# Exploring a nanobody's interface with a RidA family protein

The starting design is a 122-residue nanobody, modelled against a RidA family protein. Both chains are numbered sequentially, without an antibody numbering scheme.

Target: MKNIIHDIGVASQIGKYSDAVEAPSTSRLLFLSGTPGLTSDGHLPESFEGQAEQAWRNILALLERAAMGPEHLVKISQYLIRPEDISRYPPIRAKWLGDHRPASMLVVIPALVRPDFLIEIEAFAVAPR

Starting nanobody: QVQLQESGGGLVQAGGSLRLSCAASGNISGLNWMGWYRQAPGKERELVAGILNDGSTFYADSVKGRFTISRDNAKNTVYLQMNSLKPEDTAVYYCAVIIIRGYSADSYDAYWGQGTQVTVSS

A model of the two together, with the target as the first chain:
Amino acid sequence: MKNIIHDIGVASQIGKYSDAVEAPSTSRLLFLSGTPGLTSDGHLPESFEGQAEQAWRNILALLERAAMGPEHLVKISQYLIRPEDISRYPPIRAKWLGDHRPASMLVVIPALVRPDFLIEIEAFAVAPR
Amino acid sequence: QVQLQESGGGLVQAGGSLRLSCAASGNISGLNWMGWYRQAPGKERELVAGILNDGSTFYADSVKGRFTISRDNAKNTVYLQMNSLKPEDTAVYYCAVIIIRGYSADSYDAYWGQGTQVTVSS
Repeated sequence: MKNIIHDIGVASQIGKYSDAVEAPSTSRLLFLSGTPGLTSDGHLPESFEGQAEQAWRNILALLERAAMGPEHLVKISQYLIRPEDISRYPPIRAKWLGDHRPASMLVVIPALVRPDFLIEIEAFAVAPR
Repeated sequence: QVQLQESGGGLVQAGGSLRLSCAASGNISGLNWMGWYRQAPGKERELVAGILNDGSTFYADSVKGRFTISRDNAKNTVYLQMNSLKPEDTAVYYCAVIIIRGYSADSYDAYWGQGTQVTVSS
């Protein structure tokens, strides 16, 4: 069974994502904790672009651990700190996500858990059993 | 539709310089990003440098201080001046143009060049 995209016309007014994605009850589920642009040994790039690149690399590494890829993402939530970074994000997002259109939220919030984190990404993925 | 024409690649000795150009044809009005990615054999494509049409720039740490990105908004052309080249800079370099259509980072159209080979010999 394939995922079902539900479209009510709101997402199409905004961007390249789906209004909703419904997964079959027989899917195996992967819940990815929010990840900042931090490496496993604690290195944090200084730039927004560097942190966004690393955050996506962490997501892809977790997907790979579960034998999944970016095509299996069904929901992403992208938390930014600075409004000016919104226009810097598309080159990274386009590279890692390609034409895949999970359900998506992107917001600018006052702070993340560490003041030097500029982005954090939370995700959900599904695959057939 | 946006078409990209890249030029300026080639073979150069370590320590040398090259200048890449990428001209965009078609409508790229509004907020847009132009930039360069590179991909060496067996490696993932990496973002090298980017520039928004307001002049704001980004450089990967591996090229900072050696590469300079610039753009001519009247010609819709982006340039990458690559100085002090090293063998590790050897890759296919891809131009990209991203037209940003709104406040959401998923509201964009992305266009990719064919790539130009840069080879830095020691």

The nanobody sits along the target helix running from Ile86 to Trp96. Binder Trp33 in CDR1 and Ile98 and Ile100 in CDR3 cover target Pro90 and Pro91, while binder residues 106 to 109 reach the target loop around Lys16. Framework residues also contribute, including a salt bridge from binder Glu44 to target Arg57.

All structures and effects on binding here are computational judgments from a structure prediction model, not measurements. Each variant is built on, and compared with, the best design so far, called the parent sequence.

## 1. Phe58Asn

Replacing Phe58 in CDR2 with asparagine is expected to hurt badly. The parent's ring rests against target Ser47 and Glu49, whereas the variant has no reliable placement on the target. A small amide probably cannot supply the same broad packing surface.

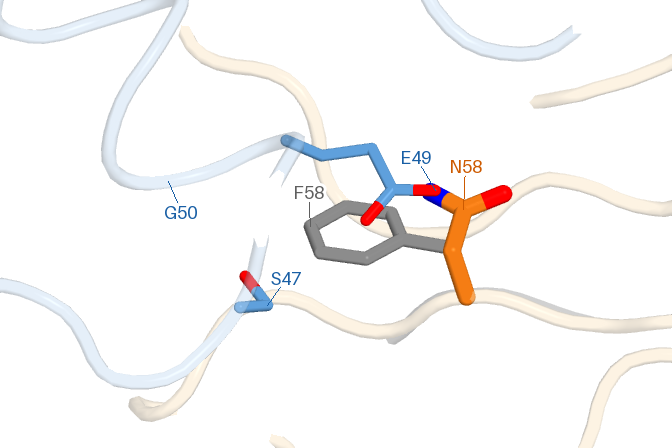
Phe58Asn near target Ser47, Glu49 and Gly50, with the old side chain gray, the new one orange and target residues blue. In every panel, a dashed line is a polar contact in that particular model; the text follows the consensus of the predictions, so the two can differ.

## 2. Thr57Gln and Ile100Trp

This pair, in CDR2 and CDR3, comes out far behind in the prediction. Binder Thr57 only grazes target Arg88, while Ile100 lies against target Ser87 and Pro90. With both enlarged, the complex becomes uncertain. Tryptophan may crowd the helix, though either replacement could be responsible.

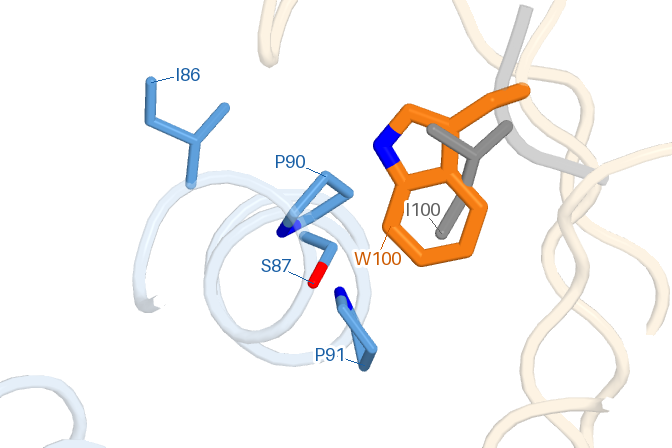
Ile100Trp beside target Ile86, Ser87, Pro90 and Pro91.

## 3. Trp33Phe and Ile98Trp

Changing CDR1 and CDR3 together is expected to hurt considerably. Both original side chains cover target Pro91, with Ile98 also reaching Pro90, and the variant finds no convincing fit. Both new residues are hydrophobic, which suggests that shape matters over these rigid proline rings.

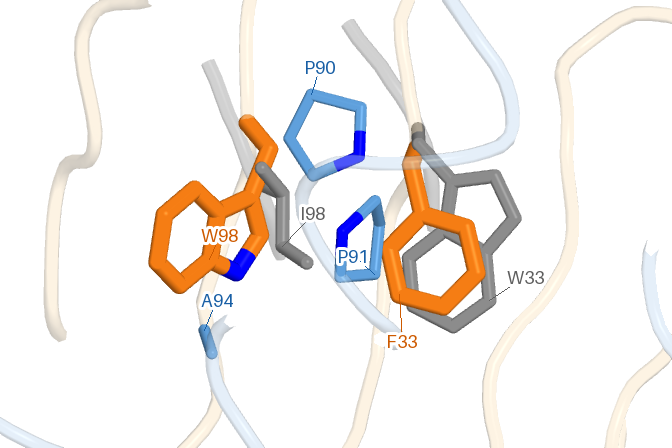
Ile98Trp and Trp33Phe around target Pro90, Pro91 and Ala94.

## 4. Tyr108Phe

This CDR3 variant comes out behind in the prediction. Binder Tyr108 packs against target Pro90 and Ala94, and its side chain hydrogen bonds to target Arg93 and the Ala94 backbone. Phenylalanine removes only the hydroxyl, yet the pose becomes unreliable, so that polar group probably helps anchor the ring.

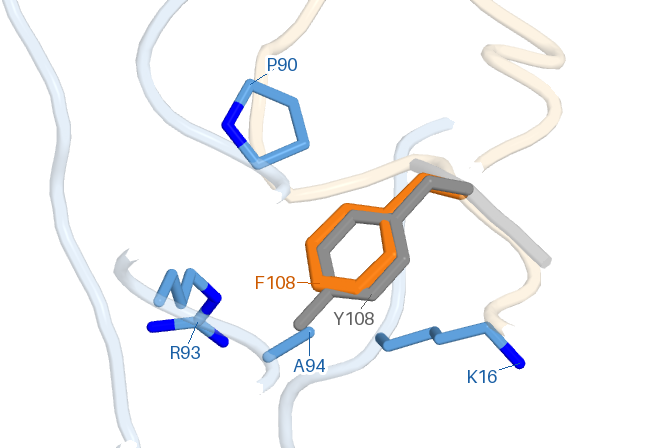
Tyr108Phe with target Lys16, Pro90, Arg93 and Ala94.

## 5. Tyr103Arg and Ser107Thr

Together, these CDR3 replacements fall far behind in the prediction. Binder Tyr103 brushes target Ile86, and Ser107 hydrogen bonds to the backbone of target Ile14. Threonine keeps a hydroxyl but adds a branch that might strain the loop. With no trustworthy pose for the variant, the cause stays open.

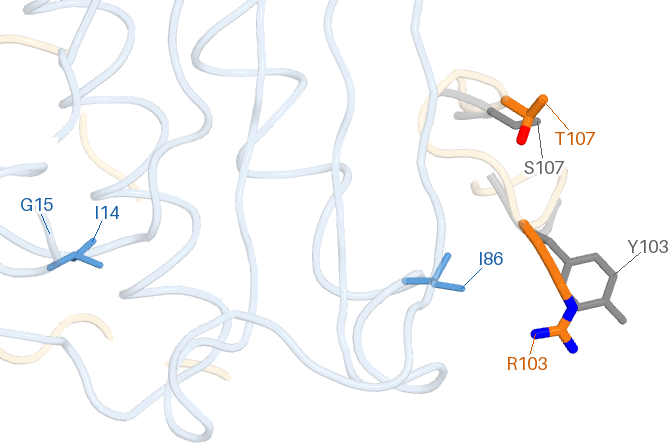
Ser107Thr and Tyr103Arg near target Ile14, Gly15 and Ile86.

## 6. Phe58Tyr and Tyr103Arg

This combination comes out ahead in the prediction and becomes the parent sequence. Binder Tyr58 preserves the aromatic packing on target Ser47 and Glu49, while Arg103, like the tyrosine before it, hardly meets target Ile86. The contacts don't explain the gain. Arginine is tolerated here, however, which casts suspicion on Thr107 in variant 5.

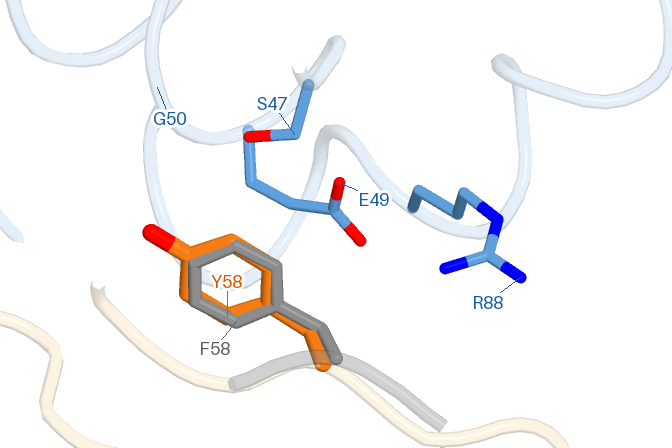
Phe58Tyr beside target Ser47, Glu49, Gly50 and Arg88.

## 7. Asp109Val

Valine at this CDR3 position is expected to hurt badly. Binder Asp109 forms a salt bridge with target Lys16, which the uncharged valine scarcely reaches. A salt bridge from binder Asp106 to target Arg93 reappears but does not compensate, suggesting that Lys16 needs its acidic partner.

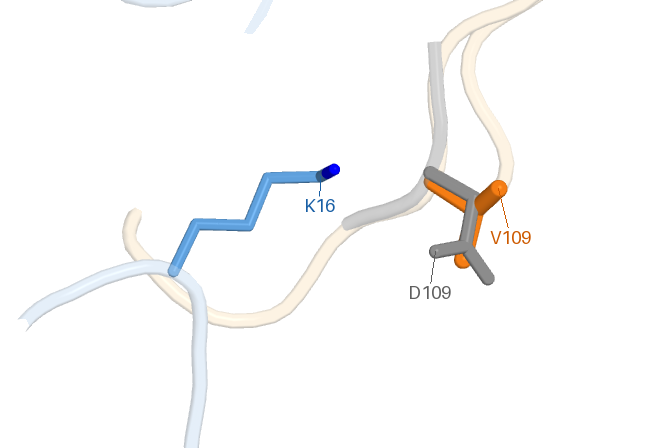
Asp109Val next to target Lys16.

## 8. Trp33Met and Ala105Gln

The prediction puts this CDR1 and CDR3 pair far behind. Binder Trp33 covers target Pro91, and Ala105 nestles against target Ile86, Tyr89 and Pro90. The variant yields no dependable pose. Methionine gives up a broad ring and glutamine brings polar bulk to a hydrophobic spot, so either could be at fault.

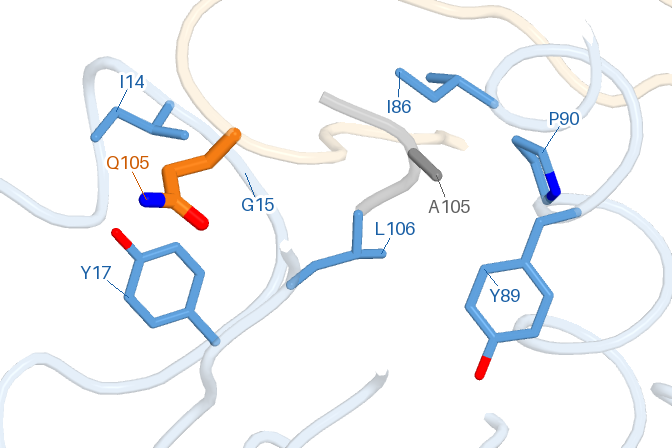
Ala105Gln laid onto the parent's pose, among target Ile14, Tyr17, Ile86, Tyr89, Pro90 and Leu106.

## 9. Tyr58Ser and Asp106Ile

These replacements, in CDR2 and CDR3, are expected to hurt severely. Binder Ser58 gains a hydrogen bond to target Glu49 but loses Ser47. Ile106 keeps the backbone bond to target Lys16 and the packing on Tyr17 and Arg93, adding contact with Ile14.

Despite extra packing elsewhere, the variant lacks both a ring at 58 and an acid beside target Arg93. Binder Asp61 also ends up near the like-charged target Glu46. Any of these could contribute.

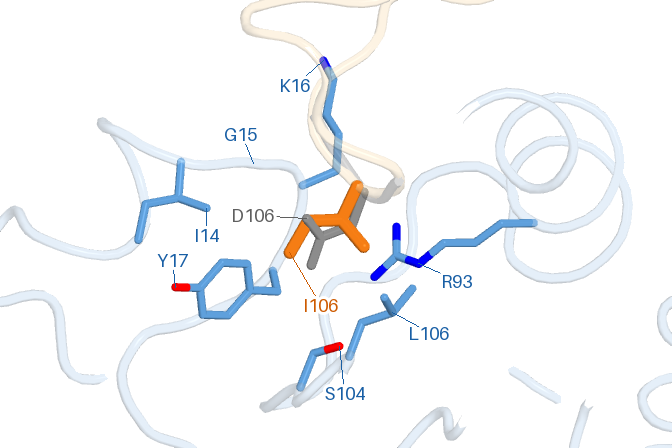
Asp106Ile among target Ile14, Lys16, Tyr17, Arg93, Ser104 and Leu106.

## 10. Leu52Phe and Ser56Asp

This CDR2 pair is expected to help, and both replacements join the parent sequence. Leu52 rests on target Ser87, and the larger phenylalanine extends to Arg88 as well. Where Ser56 only skims that arginine, aspartate forms a salt bridge. Giving Arg88 both a ring and an opposite charge plausibly outweighs binder Ile100's lost contact with Ser87, though the credit cannot be divided.

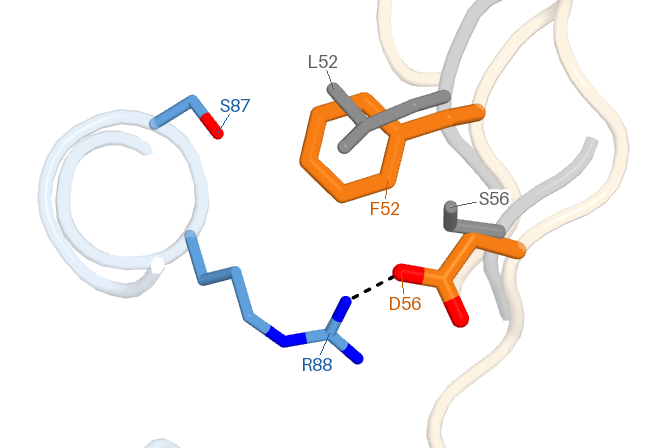
Leu52Phe and Ser56Asp facing target Ser87 and Arg88.

## 11. Leu31Asn and Phe52Gln

With these CDR1 and CDR2 changes, the design comes out behind in the prediction. Position 31 loses its faint contact with target Ser87. Binder Gln52 hydrogen bonds to that serine but gives up the packing on Ser87 and Arg88. Binder Leu47 also loses its backbone bond to target Glu53, and Ile100 leaves target Pro90. The new bond seems a poor trade.

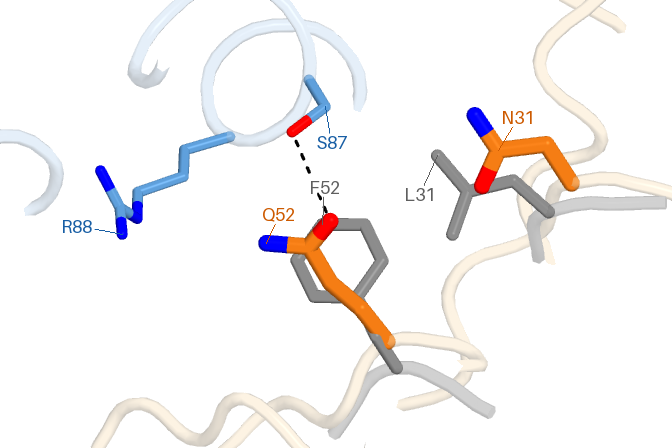
Phe52Gln and Leu31Asn near target Ser87 and Arg88.

## 12. Asp106Glu

Lengthening this CDR3 acid by one carbon puts the variant ahead in the prediction, making it the parent sequence. Glutamate retains the backbone bond to target Lys16 and the packing on Tyr17 and Arg93. It adds hydrogen bonds to target Gln78 and Ser104, contact with target Leu106 and a salt bridge to Arg93.

Binder Ala105 slips off target Pro90, but the longer reach apparently lets one carboxylate satisfy several partners at once.

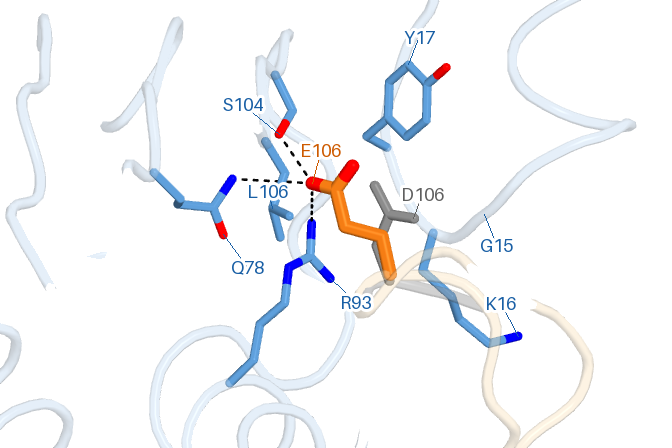
Asp106Glu among target Lys16, Tyr17, Gln78, Arg93, Ser104 and Leu106.

## 13. Tyr58Phe and Ile98Ser

This variant is expected to hurt greatly. In the parent, CDR2's Tyr58 lies on target Glu49 and CDR3's Ile98 on target Pro91, while the variant has no credible pose. Phe58 is compatible with the starting complex, so losing the hydrophobic cover at 98 is the likelier cause, though it is not tested alone.

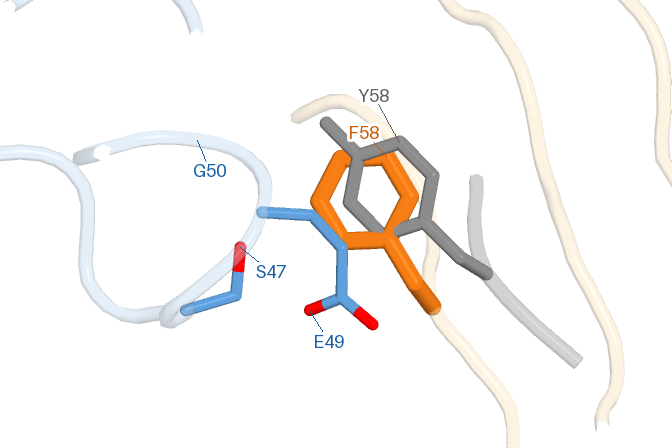
Tyr58Phe beside target Ser47, Glu49 and Gly50.

## 14. Arg103Trp and Tyr108Ile

The prediction leaves this CDR3 pair far behind. Binder Arg103 is marginal to the interface, but Tyr108 spans target Pro90, Arg93 and Ala94 and hydrogen bonds to the arginine. The variant's placement is uncertain. Isoleucine has neither ring nor hydroxyl, so the loss echoes variant 4, although Trp103 may contribute.

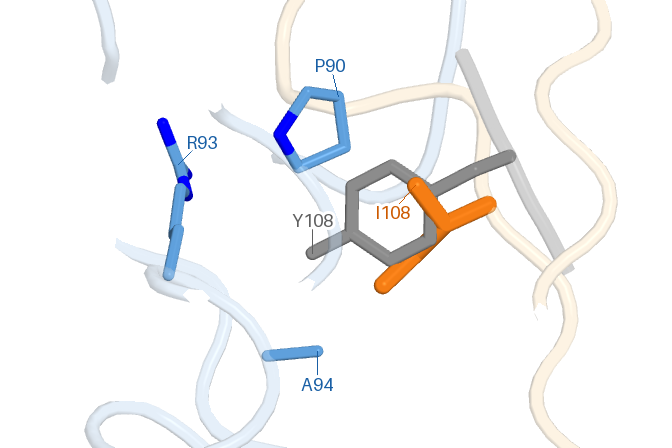
Tyr108Ile against target Pro90, Arg93 and Ala94.

## 15. Ser104Glu and Glu106Asp

These two CDR3 replacements are expected to hurt substantially. Binder Ser104 only brushes target Ile14 and Ile86, whereas glutamate presses a charged side chain against hydrophobic Ile14. Binder Asp106 keeps the Arg93 salt bridge but no longer reaches target Gln78, Ser104 or Leu106. Undoing variant 12 probably explains part of the loss, which a new backbone bond from binder Thr57 to target Arg88 does not offset.

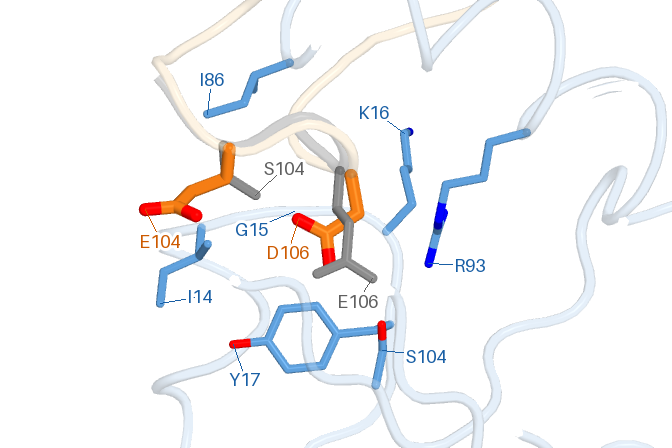
Glu106Asp and Ser104Glu near target Ile14, Lys16, Tyr17, Ile86, Arg93 and Ser104.

## 16. Ser104Arg

Arginine at this CDR3 position comes out behind in the prediction. It packs against target Ile14, binder Thr57 gains a backbone bond to target Arg88, and binder Ala105 regains target Pro90. Those additions don't explain a decline. Perhaps a long side chain of either charge is poorly suited to these hydrophobic neighbours.

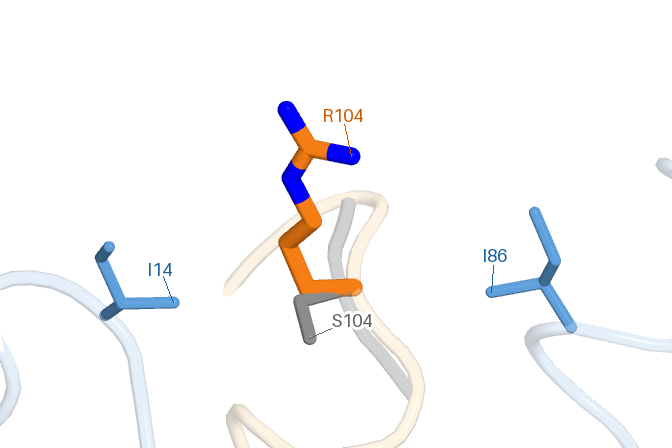
Ser104Arg beside target Ile14 and Ile86.

## 17. Glu106Leu and Ser107Thr

This CDR3 variant finishes far behind in the prediction. Leucine keeps the backbone bond to target Lys16 and some packing, but loses target Tyr17, the Arg93 salt bridge and the hydrogen bonds to target Gln78 and Ser104. Binder Ala105 also loses target Leu106. Thr107 preserves serine's bond to the target Ile14 backbone and adds packing there, so the missing carboxylate is the more visible cost, without clearing threonine.

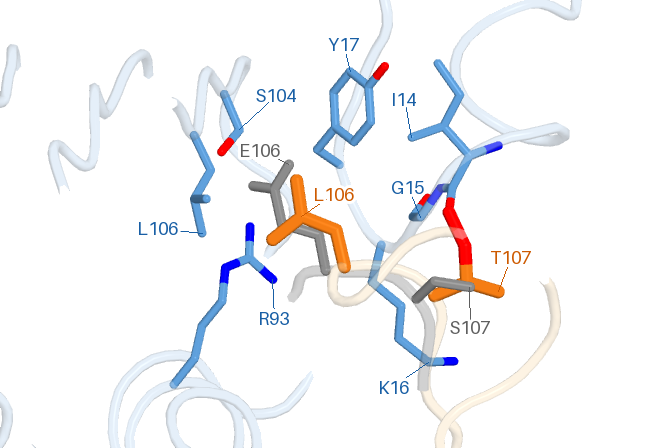
Glu106Leu and Ser107Thr among target Ile14, Lys16, Tyr17, Arg93, Ser104 and Leu106.

## What this target wants from a binder

The best design is variant 12, carrying Leu52Phe, Ser56Asp, Phe58Tyr, Tyr103Arg and Asp106Glu. It comes out far ahead of the start in the prediction, with a confidently modelled interface.

Final nanobody: QVQLQESGGGLVQAGGSLRLSCAASGNISGLNWMGWYRQAPGKERELVAGIFNDGDTYYADSVKGRFTISRDNAKNTVYLQMNSLKPEDTAVYYCAVIIIRGRSAESYDAYWGQGTQVTVSS

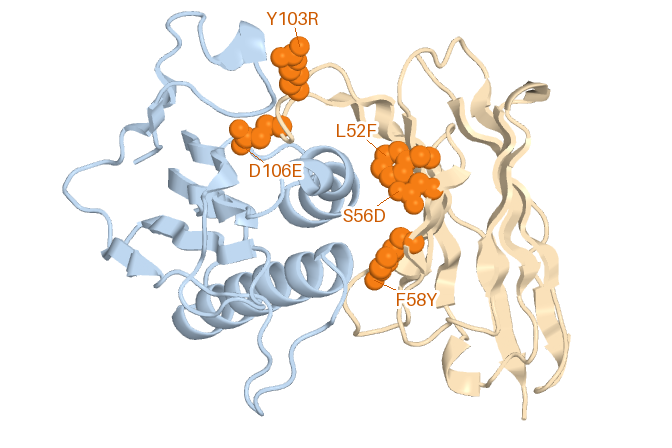
The final complex, with the target pale blue, the binder pale orange and side chains that differ from the start as orange spheres.

The predictions favor acids facing the target's basic residues. Single replacements support binder Glu106, which reaches target Arg93, Gln78 and Ser104, and binder Asp109, which pairs with target Lys16. Binder Asp56 meets target Arg88, though its benefit is only seen together with Phe52.

They also favor rings at binder positions 52 and 58, and tyrosine with its hydroxyl at 108. Binder Trp33, Ile98 and Ile100 cover the target's prolines and, like the small Ala105 and Ser107, appear worth keeping, although each is changed only in pairs. Framework residues Tyr37, Glu44, Arg45, Leu47 and Trp112 complete the interface but are untested.

On this computed evidence, avoid hydrophobic replacements for the acids at 106 and 109, long charged residues at binder position 104, and trading a well-packed ring for a small polar side chain, even one that makes a new hydrogen bond.